The target is an HNH nuclease domain-containing protein from Streptomyces.

Target sequence: MEQQIADLLDEQEELDLPQEQLEAAEGESEEESEEESSQGEKFPKTRAARIQRLVRDAAVSRNVKDLYGGECQACGLRLVGPDGRPYSEGAHIRPLGKPHCGPDVEPNVLCLCPNCHVRLDIGAIIIEDDWSIIVRAGELGGNVLSKLKRKKEHHVHLDYVRYHREWWLEKGDPSQE

Starting binder sequence: PSPPTRALMRELISLFQERTILRGLLKENLGSGNPYIVRDIKAEIEINKADLLETGKMIDQQVEAEANQ

Here is the predicted structure of the unmutated complex.
Amino acid sequence: MEQQIADLLDEQEELDLPQEQLEAAEGESEEESEEESSQGEKFPKTRAARIQRLVRDAAVSRNVKDLYGGECQACGLRLVGPDGRPYSEGAHIRPLGKPHCGPDVEPNVLCLCPNCHVRLDIGAIIIEDDWSIIVRAGELGGNVLSKLKRKKEHHVHLDYVRYHREWWLEKGDPSQE
Amino acid sequence: PSPPTRALMRELISLFQERTILRGLLKENLGSGNPYIVRDIKAEIEINKADLLETGKMIDQQVEAEANQ
Repeated sequence: MEQQIADLLDEQEELDLPQEQLEAAEGESEEESEEESSQGEKFPKTRAARIQRLVRDAAVSRNVKDLYGGECQACGLRLVGPDGRPYSEGAHIRPLGKPHCGPDVEPNVLCLCPNCHVRLDIGAIIIEDDWSIIVRAGELGGNVLSKLKRKKEHHVHLDYVRYHREWWLEKGDPSQE
Repeated sequence: PSPPTRALMRELISLFQERTILRGLLKENLGSGNPYIVRDIKAEIEINKADLLETGKMIDQQVEAEANQ
């Protein structure tokens, strides 16, 4: 996986551009035309607008994961690779897509380890209004915190928490899949 | 360089900057819980790759045409 990505990124390194052409383009710049993409664009049509939207969308999970330094908000685990970088996942409390249609916004995203991400997604844990984590499946292996860890800068919205909890309480025991 | 050649070179610089952004986004989002953003990043990388090749060819053609004047 990592090698295939590296190969794809390296395929274009041989696009040689003469240094003079690069230096000329870096000369006195004209004022760029502004593409207003501040908010609410339904159909971004320019390349710059499409990439700006991707940057904003990708930043949602990254901002949450960076805020916690990759530490799981539900169990405290921090996975670290050989390069010293932490690994975690941006878990949506109200899931994306049908039937839930939750938004991809920071108030709907938790920084979780892969195990707790799955626990949330299958309803093995639910979160109360006071942020208590309730274990619904009988066996978890014993590392879930009593309360969801939250930083002041991360305004998790209780509407998403309530949506998730009500959905799973109405469906009964999720461990019976 | 002529005004048309300078415009193409500005476009090429913009495309390289965007490639760096897109490659970074892809690396950070592989294995994420949001497959839709990964799909969209990959699609934009393919568009960027094609645009880099085409803009480079256009610069080569423009420079050759100007040298033949």

Every structure here is a prediction, and every binding outcome is inferred from those predictions rather than measured.

## Step 1: D40W

Binder D40, in helix 2, only grazes target L54. What does D40W do?

It is predicted to leave binding about the same, so the starting design stays. The tryptophan lies against target R53, L54 and D57, but the binder shifts and its I13 leaves target L22. The gain and loss may cancel.

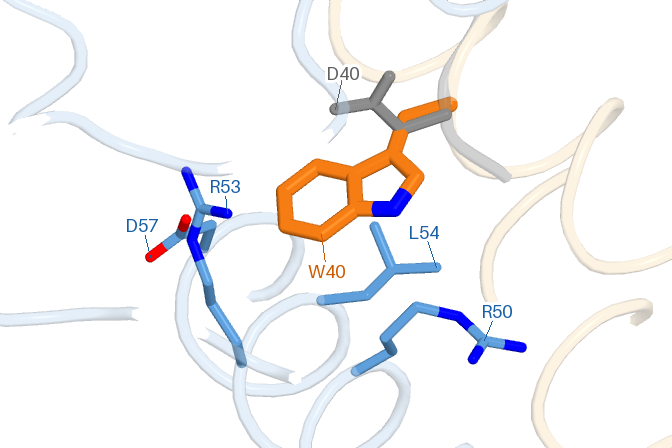
D40W near target R50, R53, L54 and D57, with the old side chain gray, the new one orange and target residues blue. These views use one predicted model apiece and draw its polar contacts as dashes; only those that persist from model to model count as bonds in the text.

## Step 2: N34W

In the loop between the binder's helices, N34 rests on target L96 and hydrogen-bonds to target D104. How does N34W fare?

It is predicted to weaken binding greatly and is dropped. No reliable bound arrangement emerges. A bulky ring probably cannot reproduce the compact amide's fit against D104.

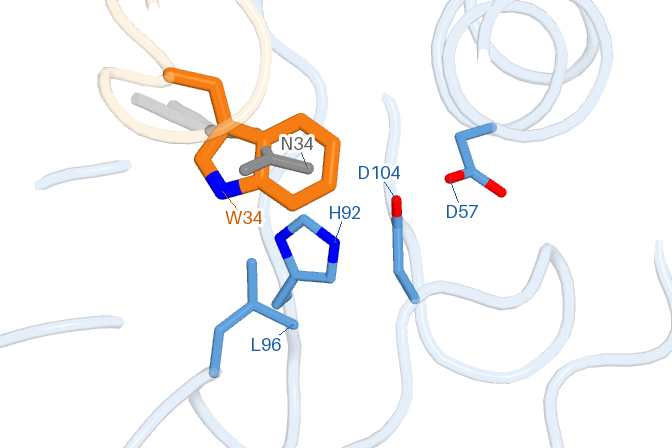
N34W, laid onto the earlier pose, with target D57, H92, L96 and D104.

## Step 3: L25Y and E28Q

In binder helix 1, L25 touches target L54 and V55, while E28 forms a salt bridge with target R62. What follows from L25Y with E28Q?

The pair is predicted to impair binding severely and is set aside. The binder cannot be placed with confidence. Tyrosine may crowd a hydrophobic patch, and glutamine lacks the charge for a salt bridge, but their effects are not separated.

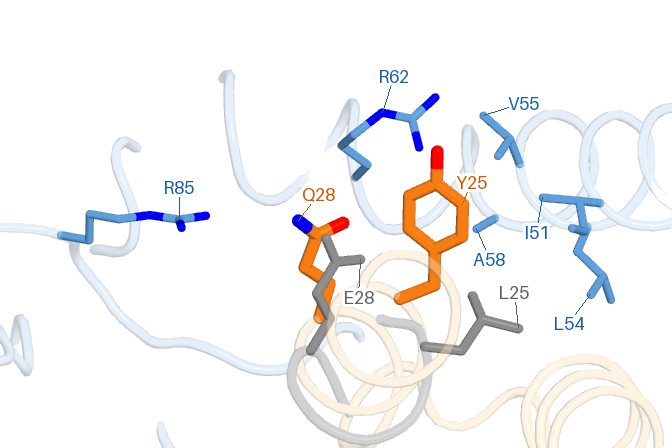
L25Y and E28Q with target I51, L54, V55 and R62.

## Step 4: E28K

What if E28K alone reverses the charge of the binder glutamate paired with target R62?

This is predicted to weaken binding sharply, so glutamate stays. The variant has no dependable pose. Lysine would replace an attraction to R62 with a repulsion, the likely cause.

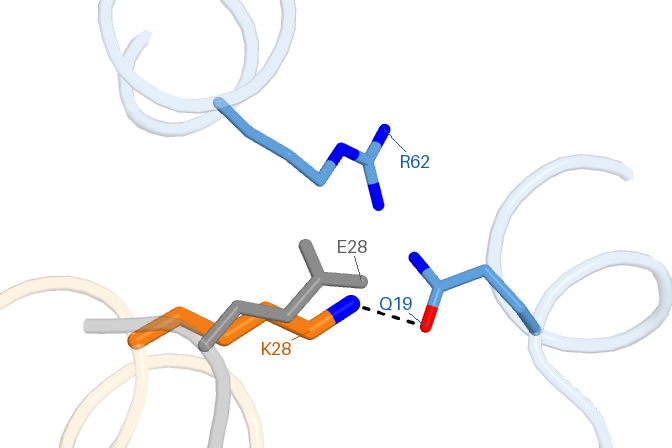
E28K with target Q19 and R62.

## Step 5: P1V and E11S

P1, at the binder's N-terminus, has no lasting target contact, while its E11 in helix 1 forms a salt bridge with target R47. What do P1V and E11S do?

Predicted binding is essentially unchanged, and neither is kept. Neither new residue holds a contact, and binder L15 slips off R47. This bridge seems dispensable, perhaps because binder E18 also pairs with that arginine.

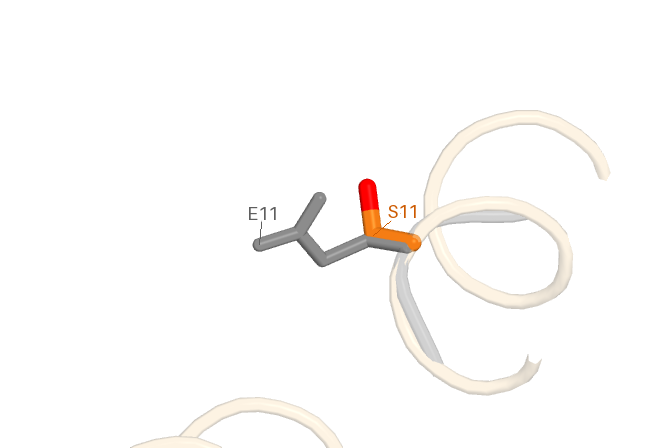
E11S, with no target residue near enough to draw.

## Step 6: E28S and G31V

Binder E28 pairs with target R62, and the backbone of binder loop residue G31 hydrogen-bonds to target Y87. How do E28S and G31V compare?

Together they are predicted to impair binding, and both are dropped. Serine only brushes target R62 and K65, and valine skims target Y87 and E89. Binder S32 and N34 gain packing against target E89 and D104, while binder I13 leaves target L22. The gains apparently cannot repay the lost interactions.

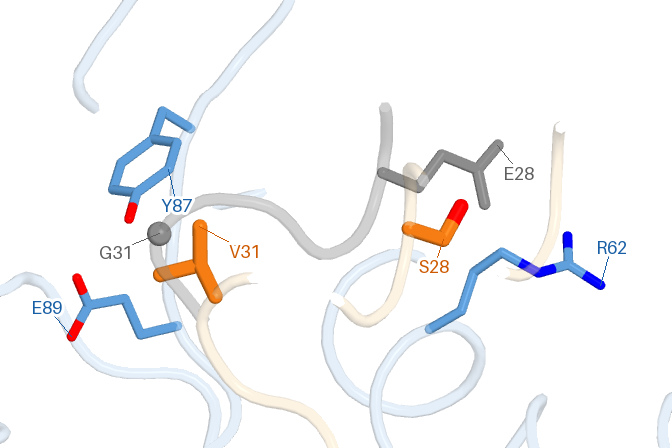
E28S and G31V with target R62, Y87 and E89.

## Step 7: E18K and R23G

In binder helix 1, E18 lies against target I51 and forms a salt bridge with R47, while R23 grazes target D10. What happens with E18K and R23G?

The combination is predicted to weaken binding and is not kept. The binder adopts a different pose, with K18 against target L96 and G23 out of steady contact. Repulsion from R47 could explain the move, though glycine may also loosen the helix.

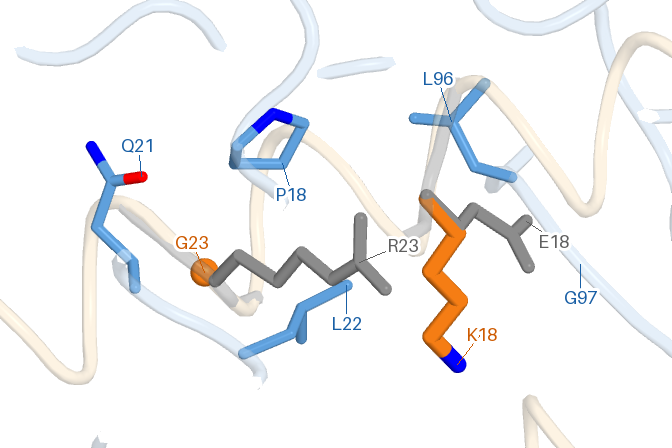
E18K and R23G with target P18, Q21, L22, L96 and G97.

## Step 8: N34R and L53V

Binder N34 engages target L96 and D104, whereas binder L53, in helix 2, has no regular partner. What comes of N34R with L53V?

They are predicted to impair binding greatly and are discarded. No trustworthy pose results. Although arginine could in principle pair with D104, it may be too long for this site. A contribution from L53V cannot be excluded.

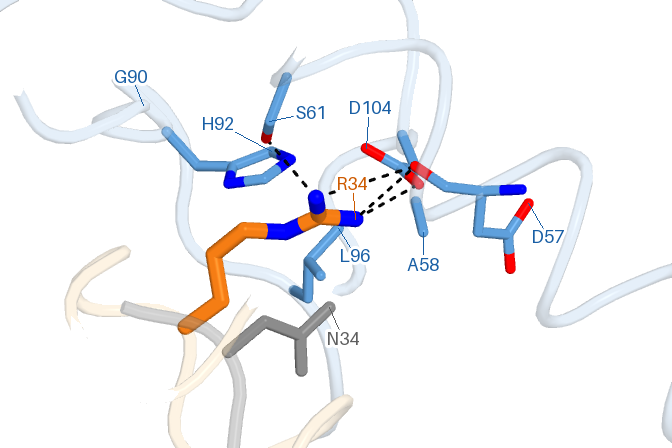
N34R with target D57, H92, L96 and D104.

## Step 9: E18M and N34Y

Binder E18 contacts target R47 and I51, and binder N34 contacts target L96 and D104. How does the design respond to E18M and N34Y?

This pair is predicted to weaken binding severely, leaving the start as the best design so far. The binder's placement is uncertain. Methionine cannot form the salt bridge, and tyrosine may fit poorly where tryptophan also did; either could account for the loss.

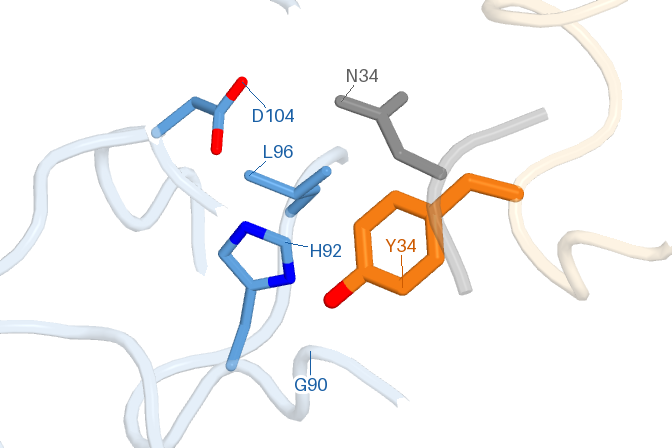
N34Y, laid onto the earlier pose, with target G90, H92, L96 and D104.

## Step 10: K27R and N29Q

Near the end of binder helix 1, K27 has no stable target contact and N29 just reaches target A58. What do K27R and N29Q bring?

They are predicted to strengthen binding greatly, and both are carried forward. Q29 rests on target A58 and hydrogen-bonds to its backbone and to target S61, although binder I13 loses target L22. R27 finds no steady partner. Glutamine's extra reach is the likelier explanation, but neither change is tested alone.

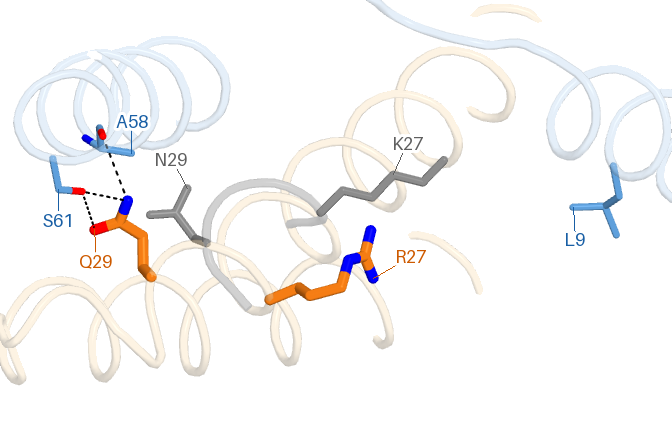
N29Q and K27R with target L9, A58 and S61.

## Step 11: G33S

G33, in the binder loop, lightly touches target L96 and H117. What is the effect of G33S?

It is predicted to improve binding and joins the best design so far. S33 hydrogen-bonds to the backbone of target G90 and H92, including a backbone-to-backbone link with G90, and to the H92 side chain. Binder G31 gains a backbone bond to target H117, while binder E44 leaves target I51. A small hydroxyl seems well suited to the exposed polar groups of this target strand.

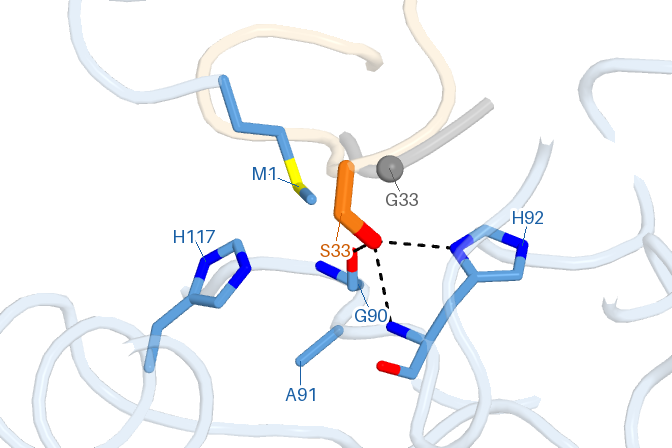
G33S with target G90, A91, H92 and H117.

## Step 12: E44D

In binder helix 2, E44 lies along target R50 and L54, forming a salt bridge with the arginine. What does shortening it through E44D do?

The change is predicted to weaken binding, so glutamate remains. Aspartate keeps the bridge and touches target I51 and L54, but the pose moves and binder E11 loses target R47. A shorter reach may pull the binder out of position. Since that lost bridge seemed dispensable earlier, the contacts do not fully explain the result.

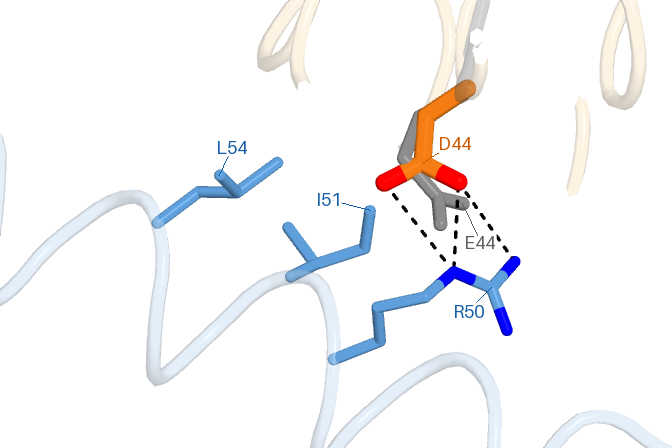
E44D with target R50, I51 and L54.

## Step 13: R6Y and R19Y

In binder helix 1, R6 touches target E32 and R19 has no persistent contact. How do R6Y and R19Y fare?

They are predicted to leave binding much as it was and are not adopted. Y6 loses contact, while Y19 settles against target L9 and Q12. Binder L12 and F16 reach target I5 and binder E44 regains target I51, but binder Q29 lets go of target A58. This looks like an even trade.

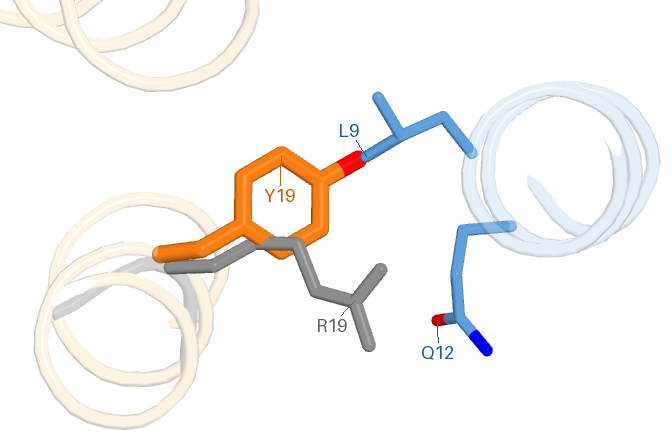
R19Y with target L9 and Q12.

## Step 14: S14E and G31W

Binder S14, in helix 1, now only brushes target R47, and the backbone of binder G31 bonds to target H117. What results from S14E with G31W?

The pair is predicted to impair binding heavily and is dropped. E14 gains a salt bridge with R47, but W31 loses the H117 bond and merely grazes target Y87. Binder Q29 loses its bond to target S61, and binder E28 and S33 lose backbone bonds to target K65 and G90. Tryptophan probably distorts the loop, though its effect is not isolated.

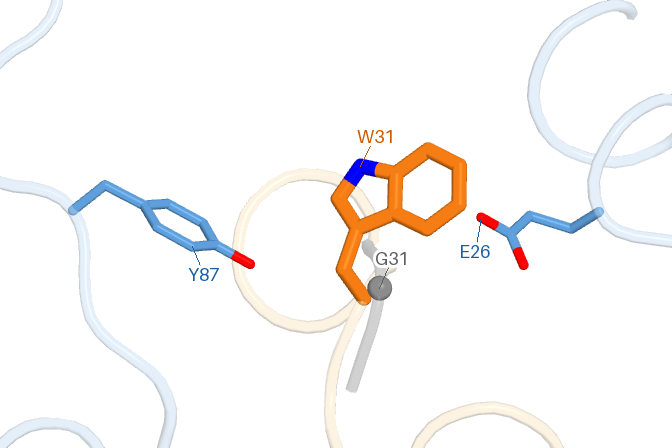
G31W with target E26 and Y87.

## Step 15: S33Q and N34I

In the binder loop, S33 bonds to target G90 and H92, and N34 engages target L96 and D104. What about S33Q with N34I?

These changes are predicted to weaken binding greatly, and neither is retained. The prediction yields no convincing pose. Glutamine may overshoot the strand, and isoleucine's side chain cannot hydrogen-bond to D104.

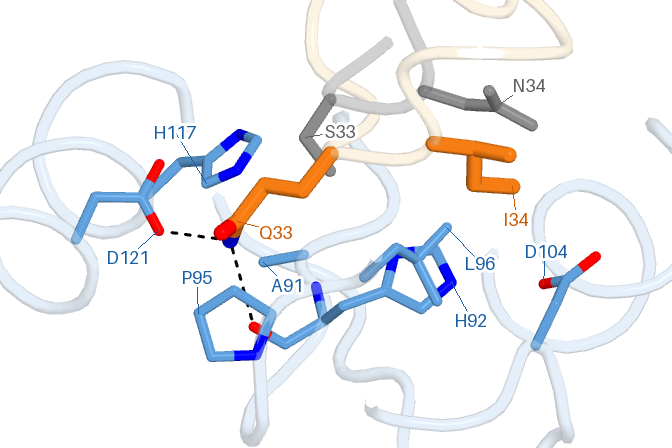
S33Q and N34I with target A91, H92, L96, D104 and H117.

## Step 16: E18D and I37L

Binder E18 contacts target R47 and I51, while I37, in binder helix 2, rests on target D57 and A58. What do E18D and I37L do?

Together they are predicted to strengthen binding, and both are kept. D18 preserves the R47 salt bridge and the I51 contact, and L37 adds target L54 to its neighbours. Binder R19 bonds to the backbone of target Q12 and binder E44 regains target I51, while binder Q29 leaves A58 and binder S33 loses its backbone-to-backbone link with target G90. Better hydrophobic packing may outweigh the losses, but the credit belongs to the pair.

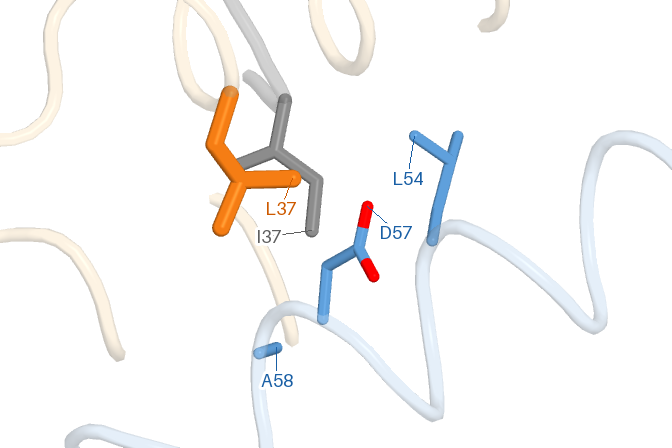
I37L with target L54, D57 and A58.

## Step 17: R23Y

Binder R23 now lies against target L9, Q12 and E13 and hydrogen-bonds to the Q12 backbone. How does R23Y compare?

It is predicted to make little difference to binding, so arginine stays. Tyrosine holds no steady contact, and binder R19 also loses its bond to target Q12. These contacts apparently contribute little.

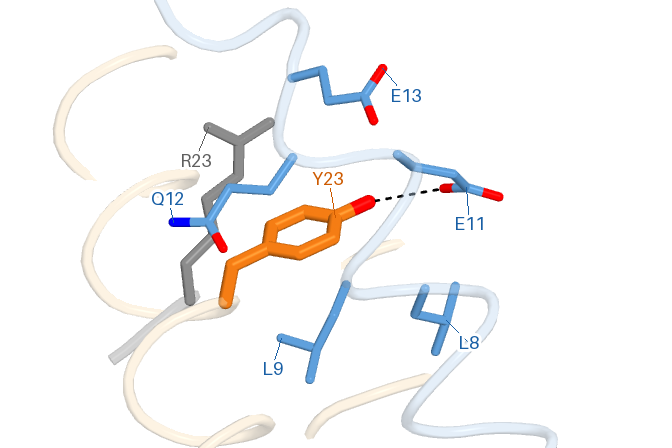
R23Y with target L8, L9, E11, Q12 and E13.

## Step 18: L12Q and R23K

In binder helix 1, L12 touches target L22, and R23 meets target L9, Q12 and E13. What follows from L12Q and R23K?

Predicted binding stays about level, and neither change is kept. Both new side chains lack lasting contacts, and binder R19 again releases target Q12. This too suggests a tolerant part of the interface.

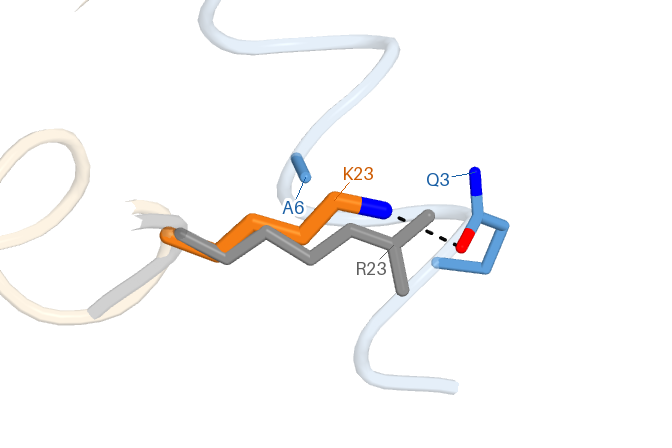
R23K with target Q3 and A6.

## What the target wants

The best design overall carries E18D, K27R, N29Q, G33S and I37L, a set that is predicted to improve binding greatly over the start. Its interface is modelled with confidence.

Final binder sequence: PSPPTRALMRELISLFQDRTILRGLLREQLGSSNPYLVRDIKAEIEINKADLLETGKMIDQQVEAEANQ

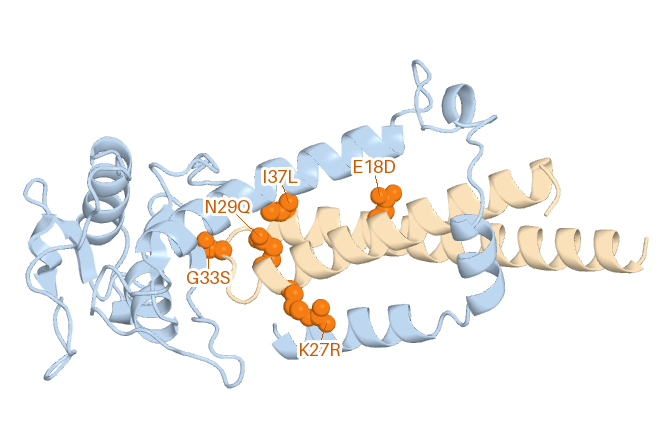
The final complex, with the target pale blue, the binder pale orange and side chains that differ from the start as orange spheres.

The predictions favor a binder loop of compact residues: glycine at 31, serine at 33 against target G90 and H92, and asparagine at 34 against target L96 and D104. Just before the loop they favor glutamine at 29 together with arginine at 27, although the glutamine's contact with target A58 does not persist.

Along the binder's helices, they favor acids facing the target's arginines: position 18 toward R47, glutamate 28 toward R62 and glutamate 44 toward R50. Length matters locally, since aspartate serves at 18, alongside I37L, but is predicted to weaken binding at 44. Between these charges, aliphatic binder residues L22, L25, L37 and I41 cover target I51, L54, V55 and A58.

Binder positions 1, 6, 11, 12, 19, 23 and 40 tolerate the changes tried, and extra aromatic contact at 19 or 40 brings no predicted gain in these variants. The predictions argue most directly against lysine at 28, tryptophan at 34 and a shorter acid at 44. Paired changes also caution against removing the acid at 18 or 28, placing tyrosine at 25, enlarging glycine 31 or serine 33, or otherwise replacing asparagine 34.